Mutations of a nanobody against an archaeal peptidase A2 domain

A lone arginine stood out among the many hydrophobic residues of the site studied on the Peptidase A2 domain-containing protein from Candidatus Aenigmatarchaeota archaeon. It projected from a loop, while much of the remaining surface was formed by strands. The binder was a 120-residue nanobody that approached this surface with both its framework and its complementarity-determining regions (CDRs). All structures were modelled, so every effect on binding was a prediction and not a measurement.

Target sequence, possibly one domain of the protein: MEIVKKAKISVNGKSEEIEAVIDTGADRTMVEEDILLRIGAIHMGNWKVQSMGEFKDVKPVYGVMIEVDGIGFPLTVFGGKKNLIGHDFLQLGKAIINEETGELKLTKSWIEM

Starting nanobody: EVQLVESGGGLVQPGGSLRLSCAASGFTISNYLMAWFRQAPGKEREFVAESFLGVVINYGASVVGRFTMSRDDSKNTVYLQMNSLRAEDTAVYYCAAQQGFTTGPATPYWGQGTLVTVSS

Co-folded model of the target and the binder:
Amino acid sequence: MEIVKKAKISVNGKSEEIEAVIDTGADRTMVEEDILLRIGAIHMGNWKVQSMGEFKDVKPVYGVMIEVDGIGFPLTVFGGKKNLIGHDFLQLGKAIINEETGELKLTKSWIEM
Amino acid sequence: EVQLVESGGGLVQPGGSLRLSCAASGFTISNYLMAWFRQAPGKEREFVAESFLGVVINYGASVVGRFTMSRDDSKNTVYLQMNSLRAEDTAVYYCAAQQGFTTGPATPYWGQGTLVTVSS
Repeated sequence: MEIVKKAKISVNGKSEEIEAVIDTGADRTMVEEDILLRIGAIHMGNWKVQSMGEFKDVKPVYGVMIEVDGIGFPLTVFGGKKNLIGHDFLQLGKAIINEETGELKLTKSWIEM
Repeated sequence: EVQLVESGGGLVQPGGSLRLSCAASGFTISNYLMAWFRQAPGKEREFVAESFLGVVINYGASVVGRFTMSRDDSKNTVYLQMNSLRAEDTAVYYCAAQQGFTTGPATPYWGQGTLVTVSS
């Protein structure tokens, strides 16, 4: 089952809304690099990806704010070719997925003061 | 004004351990995404670990299982416990702070770094 959600990605007052696939198998959230560059995200460094016991593929990482359904967190994300919300975001939001309906529910927000 | 000061770097033998500290001033770490990056000579800066709201979100693939990030809110300090150190862990280690709201500075805050050398 594929779950797609609207997300707001922002840096320093600039934002874009994207549609992202919820991917419970992905450890780190990915945002299309063109979007990251348009909102002024700063390349912070690289992530080395491990495959079959070897470190391959170096992905650029960017710090952003990601908000889904009014619930947002700061994260470092991969800059890539897809928009995926991964386990990093889902664990912060204490996500509940209803496999029968395909519904995603987030139960935690840090923006409470 | 925001300041980040790393400490705890030094020379250590392979298989050894070090604990790095990053003391923050000018803000409360609980409201920020805090991260460790490292840069070896001649290499690009590499992601090491990040934490928000007392939850460690990610570790870099090259350090997972060996490094542990933590924090002490009473001292406004984050830590990086580095175990089973290897020669490839030799680098300058940087603490970084990102603001989760749109009201912060345009770029992350960085410390000046602390050198870790893993050598026989």

Residues were numbered sequentially along each chain, without an antibody numbering scheme. Each mutant was compared with the parent, the best design up to that point.

1. Following G104S in CDR3, the nanobody was predicted to bind far more weakly. The glycine had only grazed target N12, and the mutant could not be placed reliably on the target. So slight a contact did not explain the loss, although the loop may have needed a backbone shape that glycine adopts most easily. The starting design remained the parent.

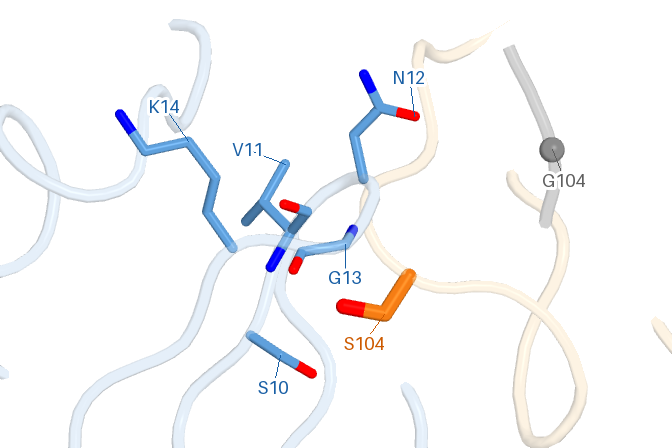
G104S is overlaid on the parent's pose near target V11, N12 and G13, with the old side chain in gray, the new one in orange and target residues in blue. In every panel, a dashed line is a polar contact in that particular model; some don't hold up in repeat predictions, and the text doesn't count them.

2. When L33A was introduced in CDR1, the computed verdict was severe impairment. The leucine had rested against target P74 and L75, and with alanine no dependable binding mode emerged. Shortening the side chain probably removed hydrophobic support from this strand, and L33 was retained.

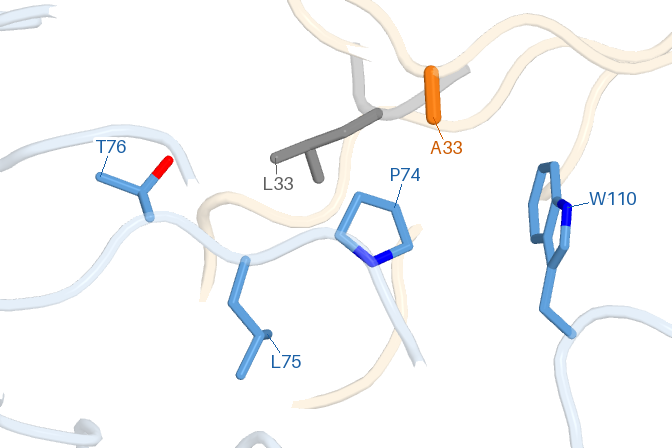
L33A is shown with target P74, L75, T76 and W110.

3. Versus the parent, the CDR3 mutant Q99G was predicted to be the stronger binder. Neither residue held a lasting contact with the target, so the effect was presumably indirect. Elsewhere, binder A61 came to lie against target W47, while binder S62 left target F55 and binder F101 left target W110. This mutant became the parent.

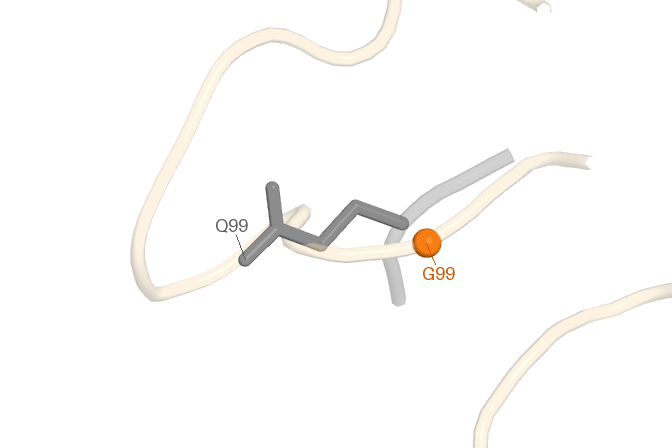
Q99G is shown with no target residue near enough to be drawn.

4. Following G100A and G104T, both in CDR3, modelled binding was weaker. A100 reached target P74, where the glycine had made no steady contact, and binder F101 regained target W110, but T104 lost the faint contact with target N12. The earlier serine result made position 104 the likelier cause, although the pair did not isolate it. Neither mutation was kept.

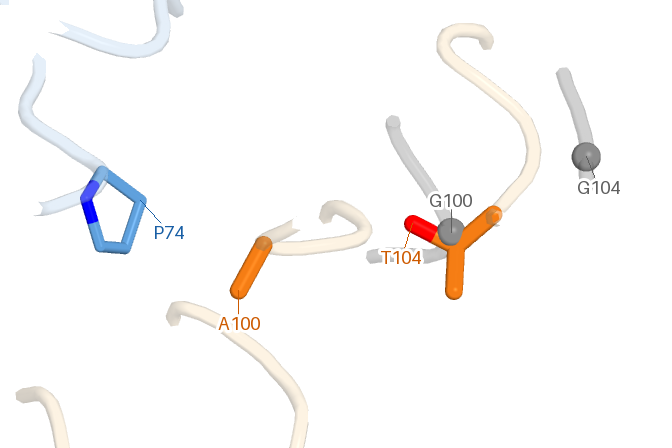
G100A and G104T are shown with target P74, with the parent overlaid on the mutant's pose.

5. With N58A in CDR2 and A106Q in CDR3, the prediction was essentially no change. A58 gave up the asparagine's hydrogen bond to the backbone of target D27, stayed against target R28 and added target W47. Q106 leaned on target N12 in place of the alanine's backbone hydrogen bond. New packing may have offset the lost polar contacts, and the parent was retained.

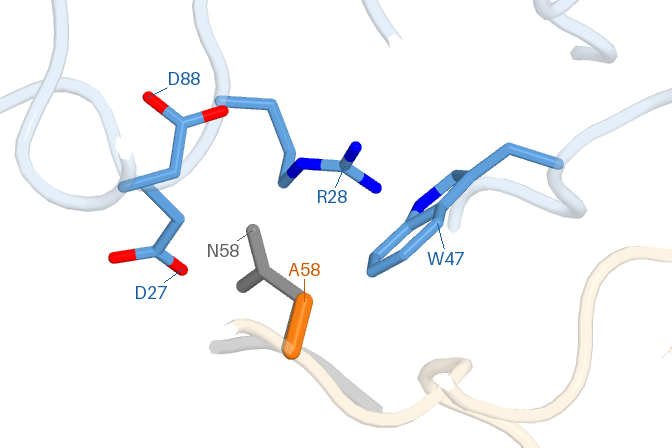
N58A is shown with target D27, R28, W47 and D88.

6. Relative to the parent, the CDR2 mutant E50L was expected to be a far weaker binder. Despite lying near the like-charged target D88, the glutamate had formed a salt bridge with target R28 and hydrogen bonds to the side chain and backbone of target T76. Leucine could supply none of these, which probably explained why the mutant found no reliable pose. E50 was kept.

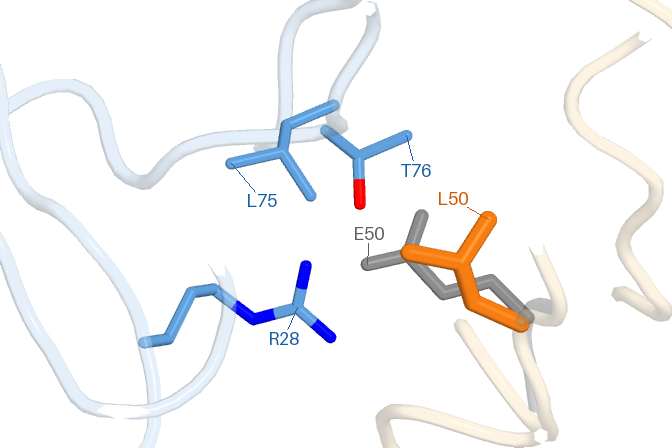
E50L is overlaid on the parent's pose beside target R28, L75 and T76.

7. Following F101Y in CDR3, the nanobody was predicted to bind about as strongly as before. The phenylalanine had packed against target V64, M65 and P74, whereas the tyrosine only brushed target M65 and W110. Binder G104 and P105 gained backbone hydrogen bonds with target N12, perhaps compensating for the looser packing. The mutation was not carried forward.

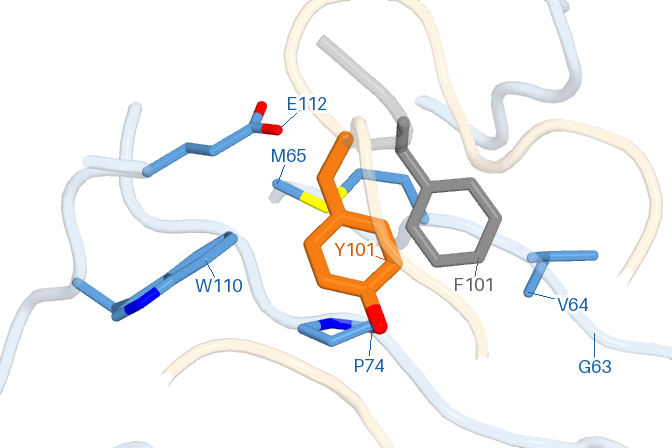
F101Y is shown with target V64, M65, P74 and W110.

8. When I57L in CDR2 and Q98L in CDR3 were introduced, the computed verdict was improvement. L57 kept target L92 but lost the isoleucine's contacts with target L75 and D88 and its backbone hydrogen bond to target Q91. L98 kept the glutamine's contact with target M44 and extended to target G63. A nonpolar side chain plausibly suited that patch better, but neither mutation was tested alone. Both entered the parent.

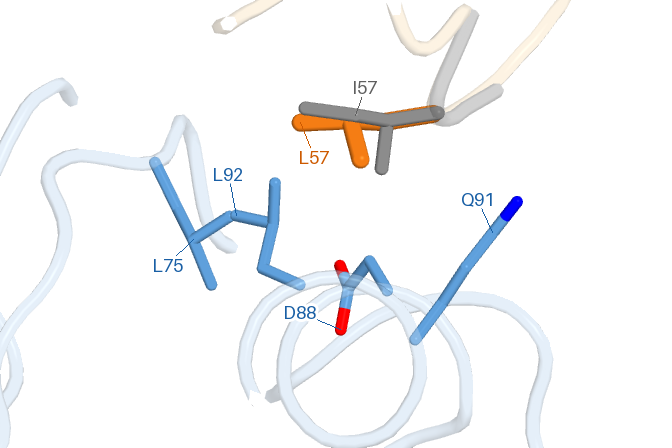
I57L is shown with target L75, D88, Q91 and L92.

9. Against the parent, the CDR3 mutant P108Q was modelled as a roughly equal binder. Glutamine covered target I42 and M44 just as proline had, suggesting that the ring itself was dispensable. The parent kept its proline.

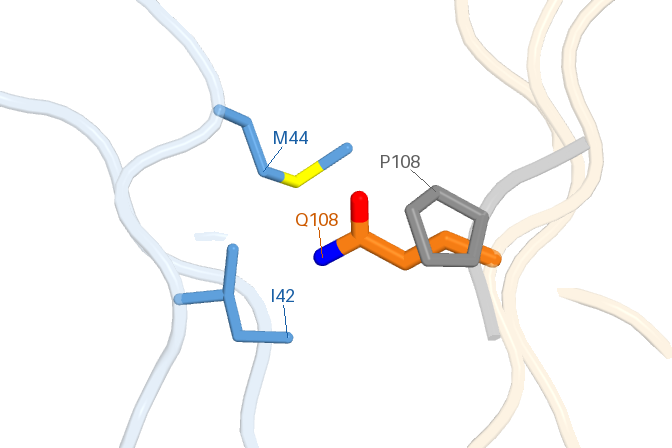
P108Q is shown with target I42 and M44.

10. Following N31G in CDR1 and L98I in CDR3, predicted binding stayed about the same. Position 31 only skimmed target W110 in either form, and isoleucine preserved the leucine's packing against target M44 and G63. Binder E50 lost its salt bridge to target R28, while binder L33, F37 and L53 gained contacts with target T76, V61 and M113, respectively. The salt bridge alone therefore seemed not to account for the importance of E50. Neither mutation was adopted.

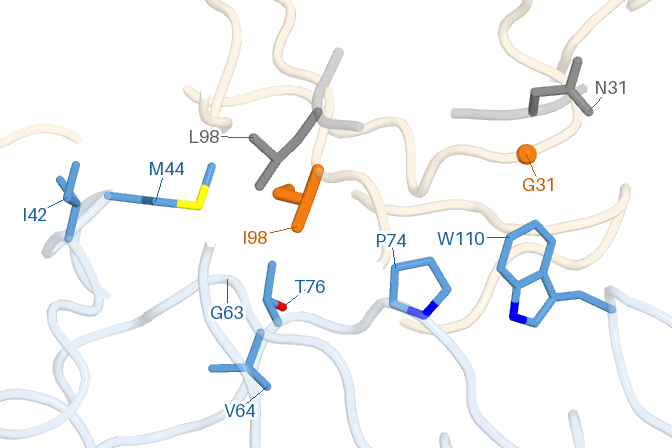
L98I and N31G are shown with target M44, G63, P74 and W110.

11. With E50R and L53F, both in CDR2, the prediction was severe impairment. In the parent, E50 had bonded to target R28 and T76, and L53 had lain against target F73 and W110; the mutant had no convincing docked position. An arginine facing target R28 would probably be repelled, though the bulkier phenylalanine could also have contributed. Both mutations were discarded.

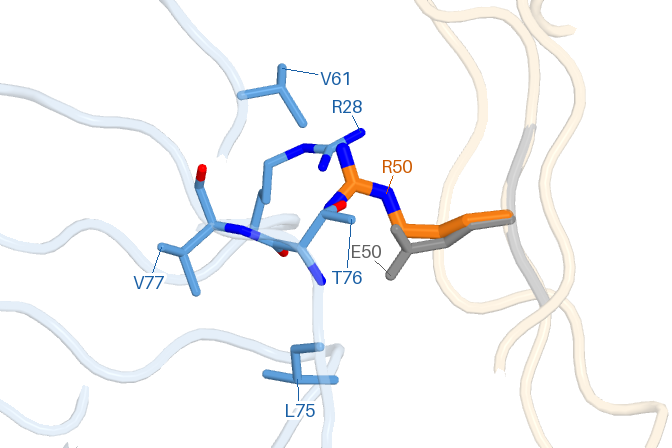
E50R is overlaid on the parent's pose near target R28, V61, L75 and T76.

12. Versus the parent, the CDR3 mutant G99P was expected to bind about equally well. A glancing contact with target E112 gave way to an equally light one with target P74. Because rigid proline matched flexible glycine, the earlier gain here probably came from removing glutamine rather than from freeing the backbone. G99 stayed.

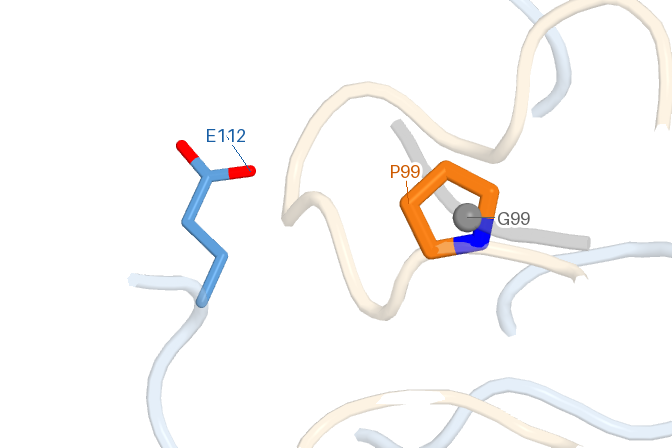
G99P is shown with target E112.

13. Following T103K in CDR3, computed binding was about as strong as before. The threonine had been at the edge of contact with target E112. The lysine lay against target M113 and formed no salt bridge with that glutamate, so its charge apparently went unused. The parent was unchanged.

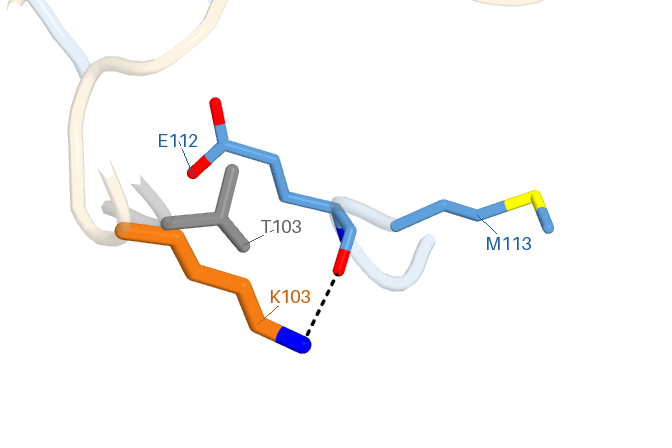
T103K is shown with target E112 and M113.

14. When L98Y was introduced in CDR3, the predicted verdict was improvement. Leucine had contacted target M44 and G63, whereas tyrosine lay over target G63 and V64. A glycine leaves the backbone of a strand exposed, and a flat aromatic ring may have covered it better than the branched leucine or isoleucine. This mutant became the parent.

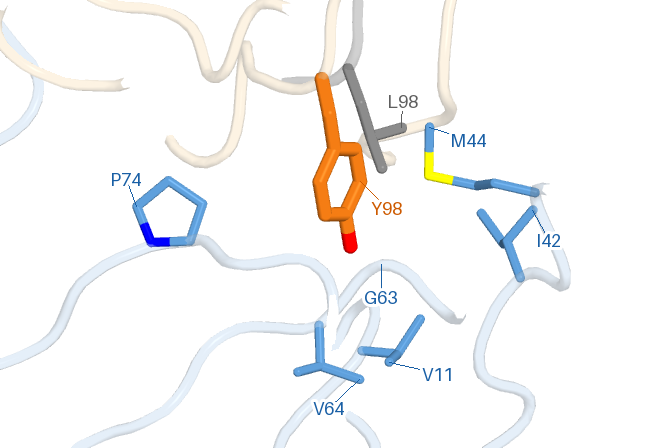
L98Y is shown with target M44, G63, V64 and P74.

15. Compared with the parent, the CDR2 mutant L53T was modelled as a far weaker binder. Leucine had nestled among target F73, L92 and W110, of which threonine reached only the tryptophan. Binder G100 also lost its backbone hydrogen bond to target E112, and binder F101 left target P74. The smaller, more polar side chain probably filled the hydrophobic cluster poorly, and L53 was retained.

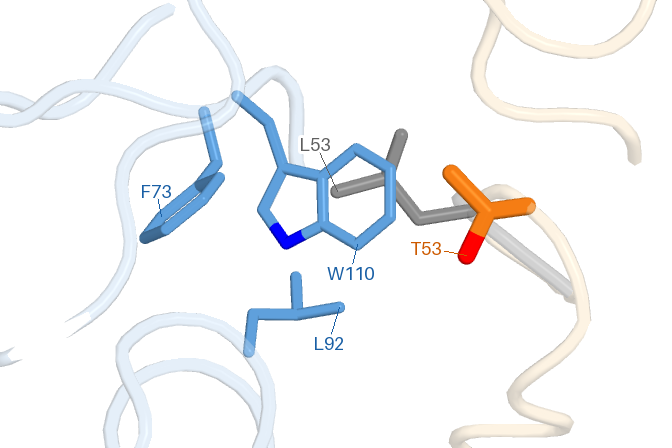
L53T is shown with target F73, L92 and W110.

16. Following F52I in CDR2 and T107S in CDR3, the nanobody was predicted to bind more weakly. The phenylalanine had spanned target F73, P74, L92 and W110, and isoleucine lost the aromatic partners. Serine gave up only a marginal contact with target I42. Loss of the ring seemed the likelier cause, although the pair could not establish this. Neither mutation was kept.

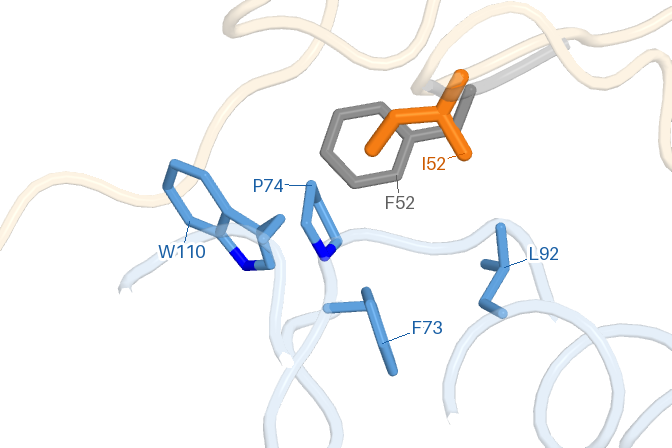
F52I is shown with target F73, P74, L92 and W110.

17. With F52A alone in CDR2, the computed verdict was impairment. Alanine retained target W110 but lost target F73, P74 and L92, and binder G100 and T102 lost hydrogen bonds to target E112. New hydrogen bonds from binder N58 to target D88 and from binder Y98 to the backbone of target V64 evidently did not compensate. This supported a role for the large aromatic side chain, and F52 stayed.

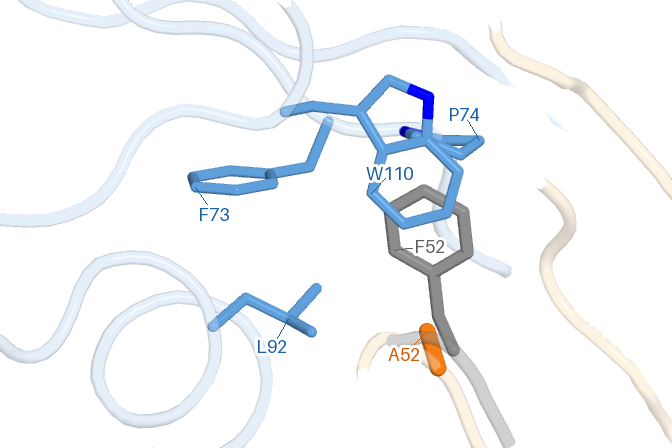
F52A is shown with target F73, P74, L92 and W110.

18. Versus the parent, the CDR3 mutant P108G was predicted to be much the weaker binder. Proline had covered target I42 and M44, whereas glycine scarcely reached the isoleucine. Binder K43 also came close to the like-charged target K48. Since glutamine had been tolerated here, the position appeared to need a side chain able to cover this patch. The mutation was rejected.

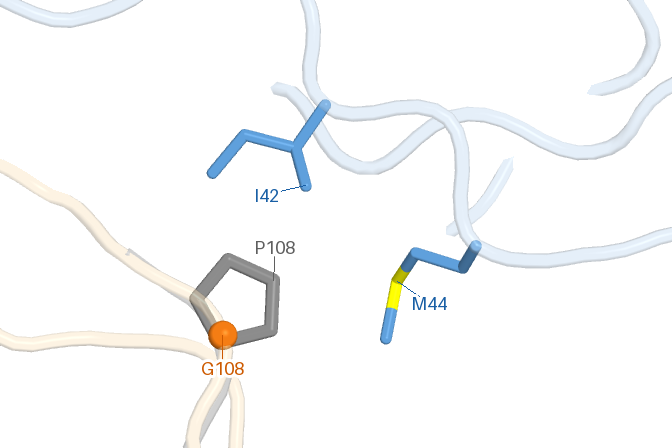
P108G is shown with target I42 and M44.

The best design overall was mutant 14, which differed from the start by I57L, Q98Y and Q99G. It was predicted to bind far better than the starting nanobody, and its interface was modelled with confidence.

Final nanobody: EVQLVESGGGLVQPGGSLRLSCAASGFTISNYLMAWFRQAPGKEREFVAESFLGVVLNYGASVVGRFTMSRDDSKNTVYLQMNSLRAEDTAVYYCAAYGGFTTGPATPYWGQGTLVTVSS

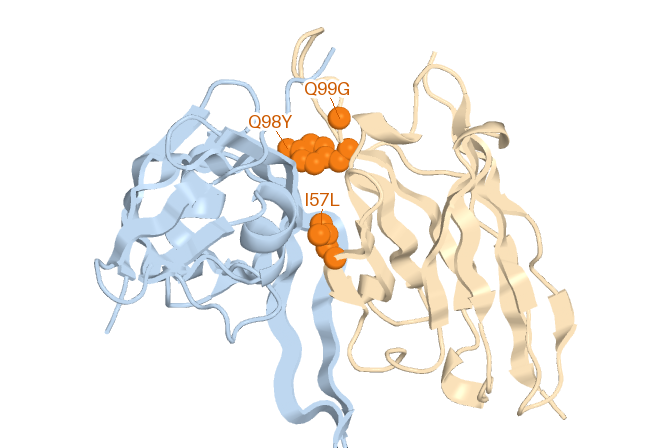
The final complex is shown with the target in pale blue, the binder in pale orange and the I57L, Q98Y and Q99G side chains as orange spheres.

Taken together, the predictions favored a binder with a polar anchor amid broad hydrophobic packing. The anchor was glutamate at binder position 50, hydrogen-bonded to target T76 and paired with target R28. Around it, they favored leucine at 33 against target P74 and L75, and phenylalanine at 52 with leucine at 53 against the target cluster of F73, L92 and W110. Binder framework residues R45 and F47 made backbone hydrogen bonds with target N46, although no mutation tested them.

In CDR3, the predictions favored tyrosine at 98 over target G63 and V64, glycine or proline in place of glutamine at 99, and proline or glutamine at 108 to cover target I42 and M44. The substitutions tried at binder positions 31, 58, 101, 103 and 106 made little difference, alone or in their pairs. The changes to avoid, by these predictions, were a nonpolar or probably a positive residue at 50, smaller side chains at 33, 52 or 53, glycine at 108, and replacement of the glycine at 104.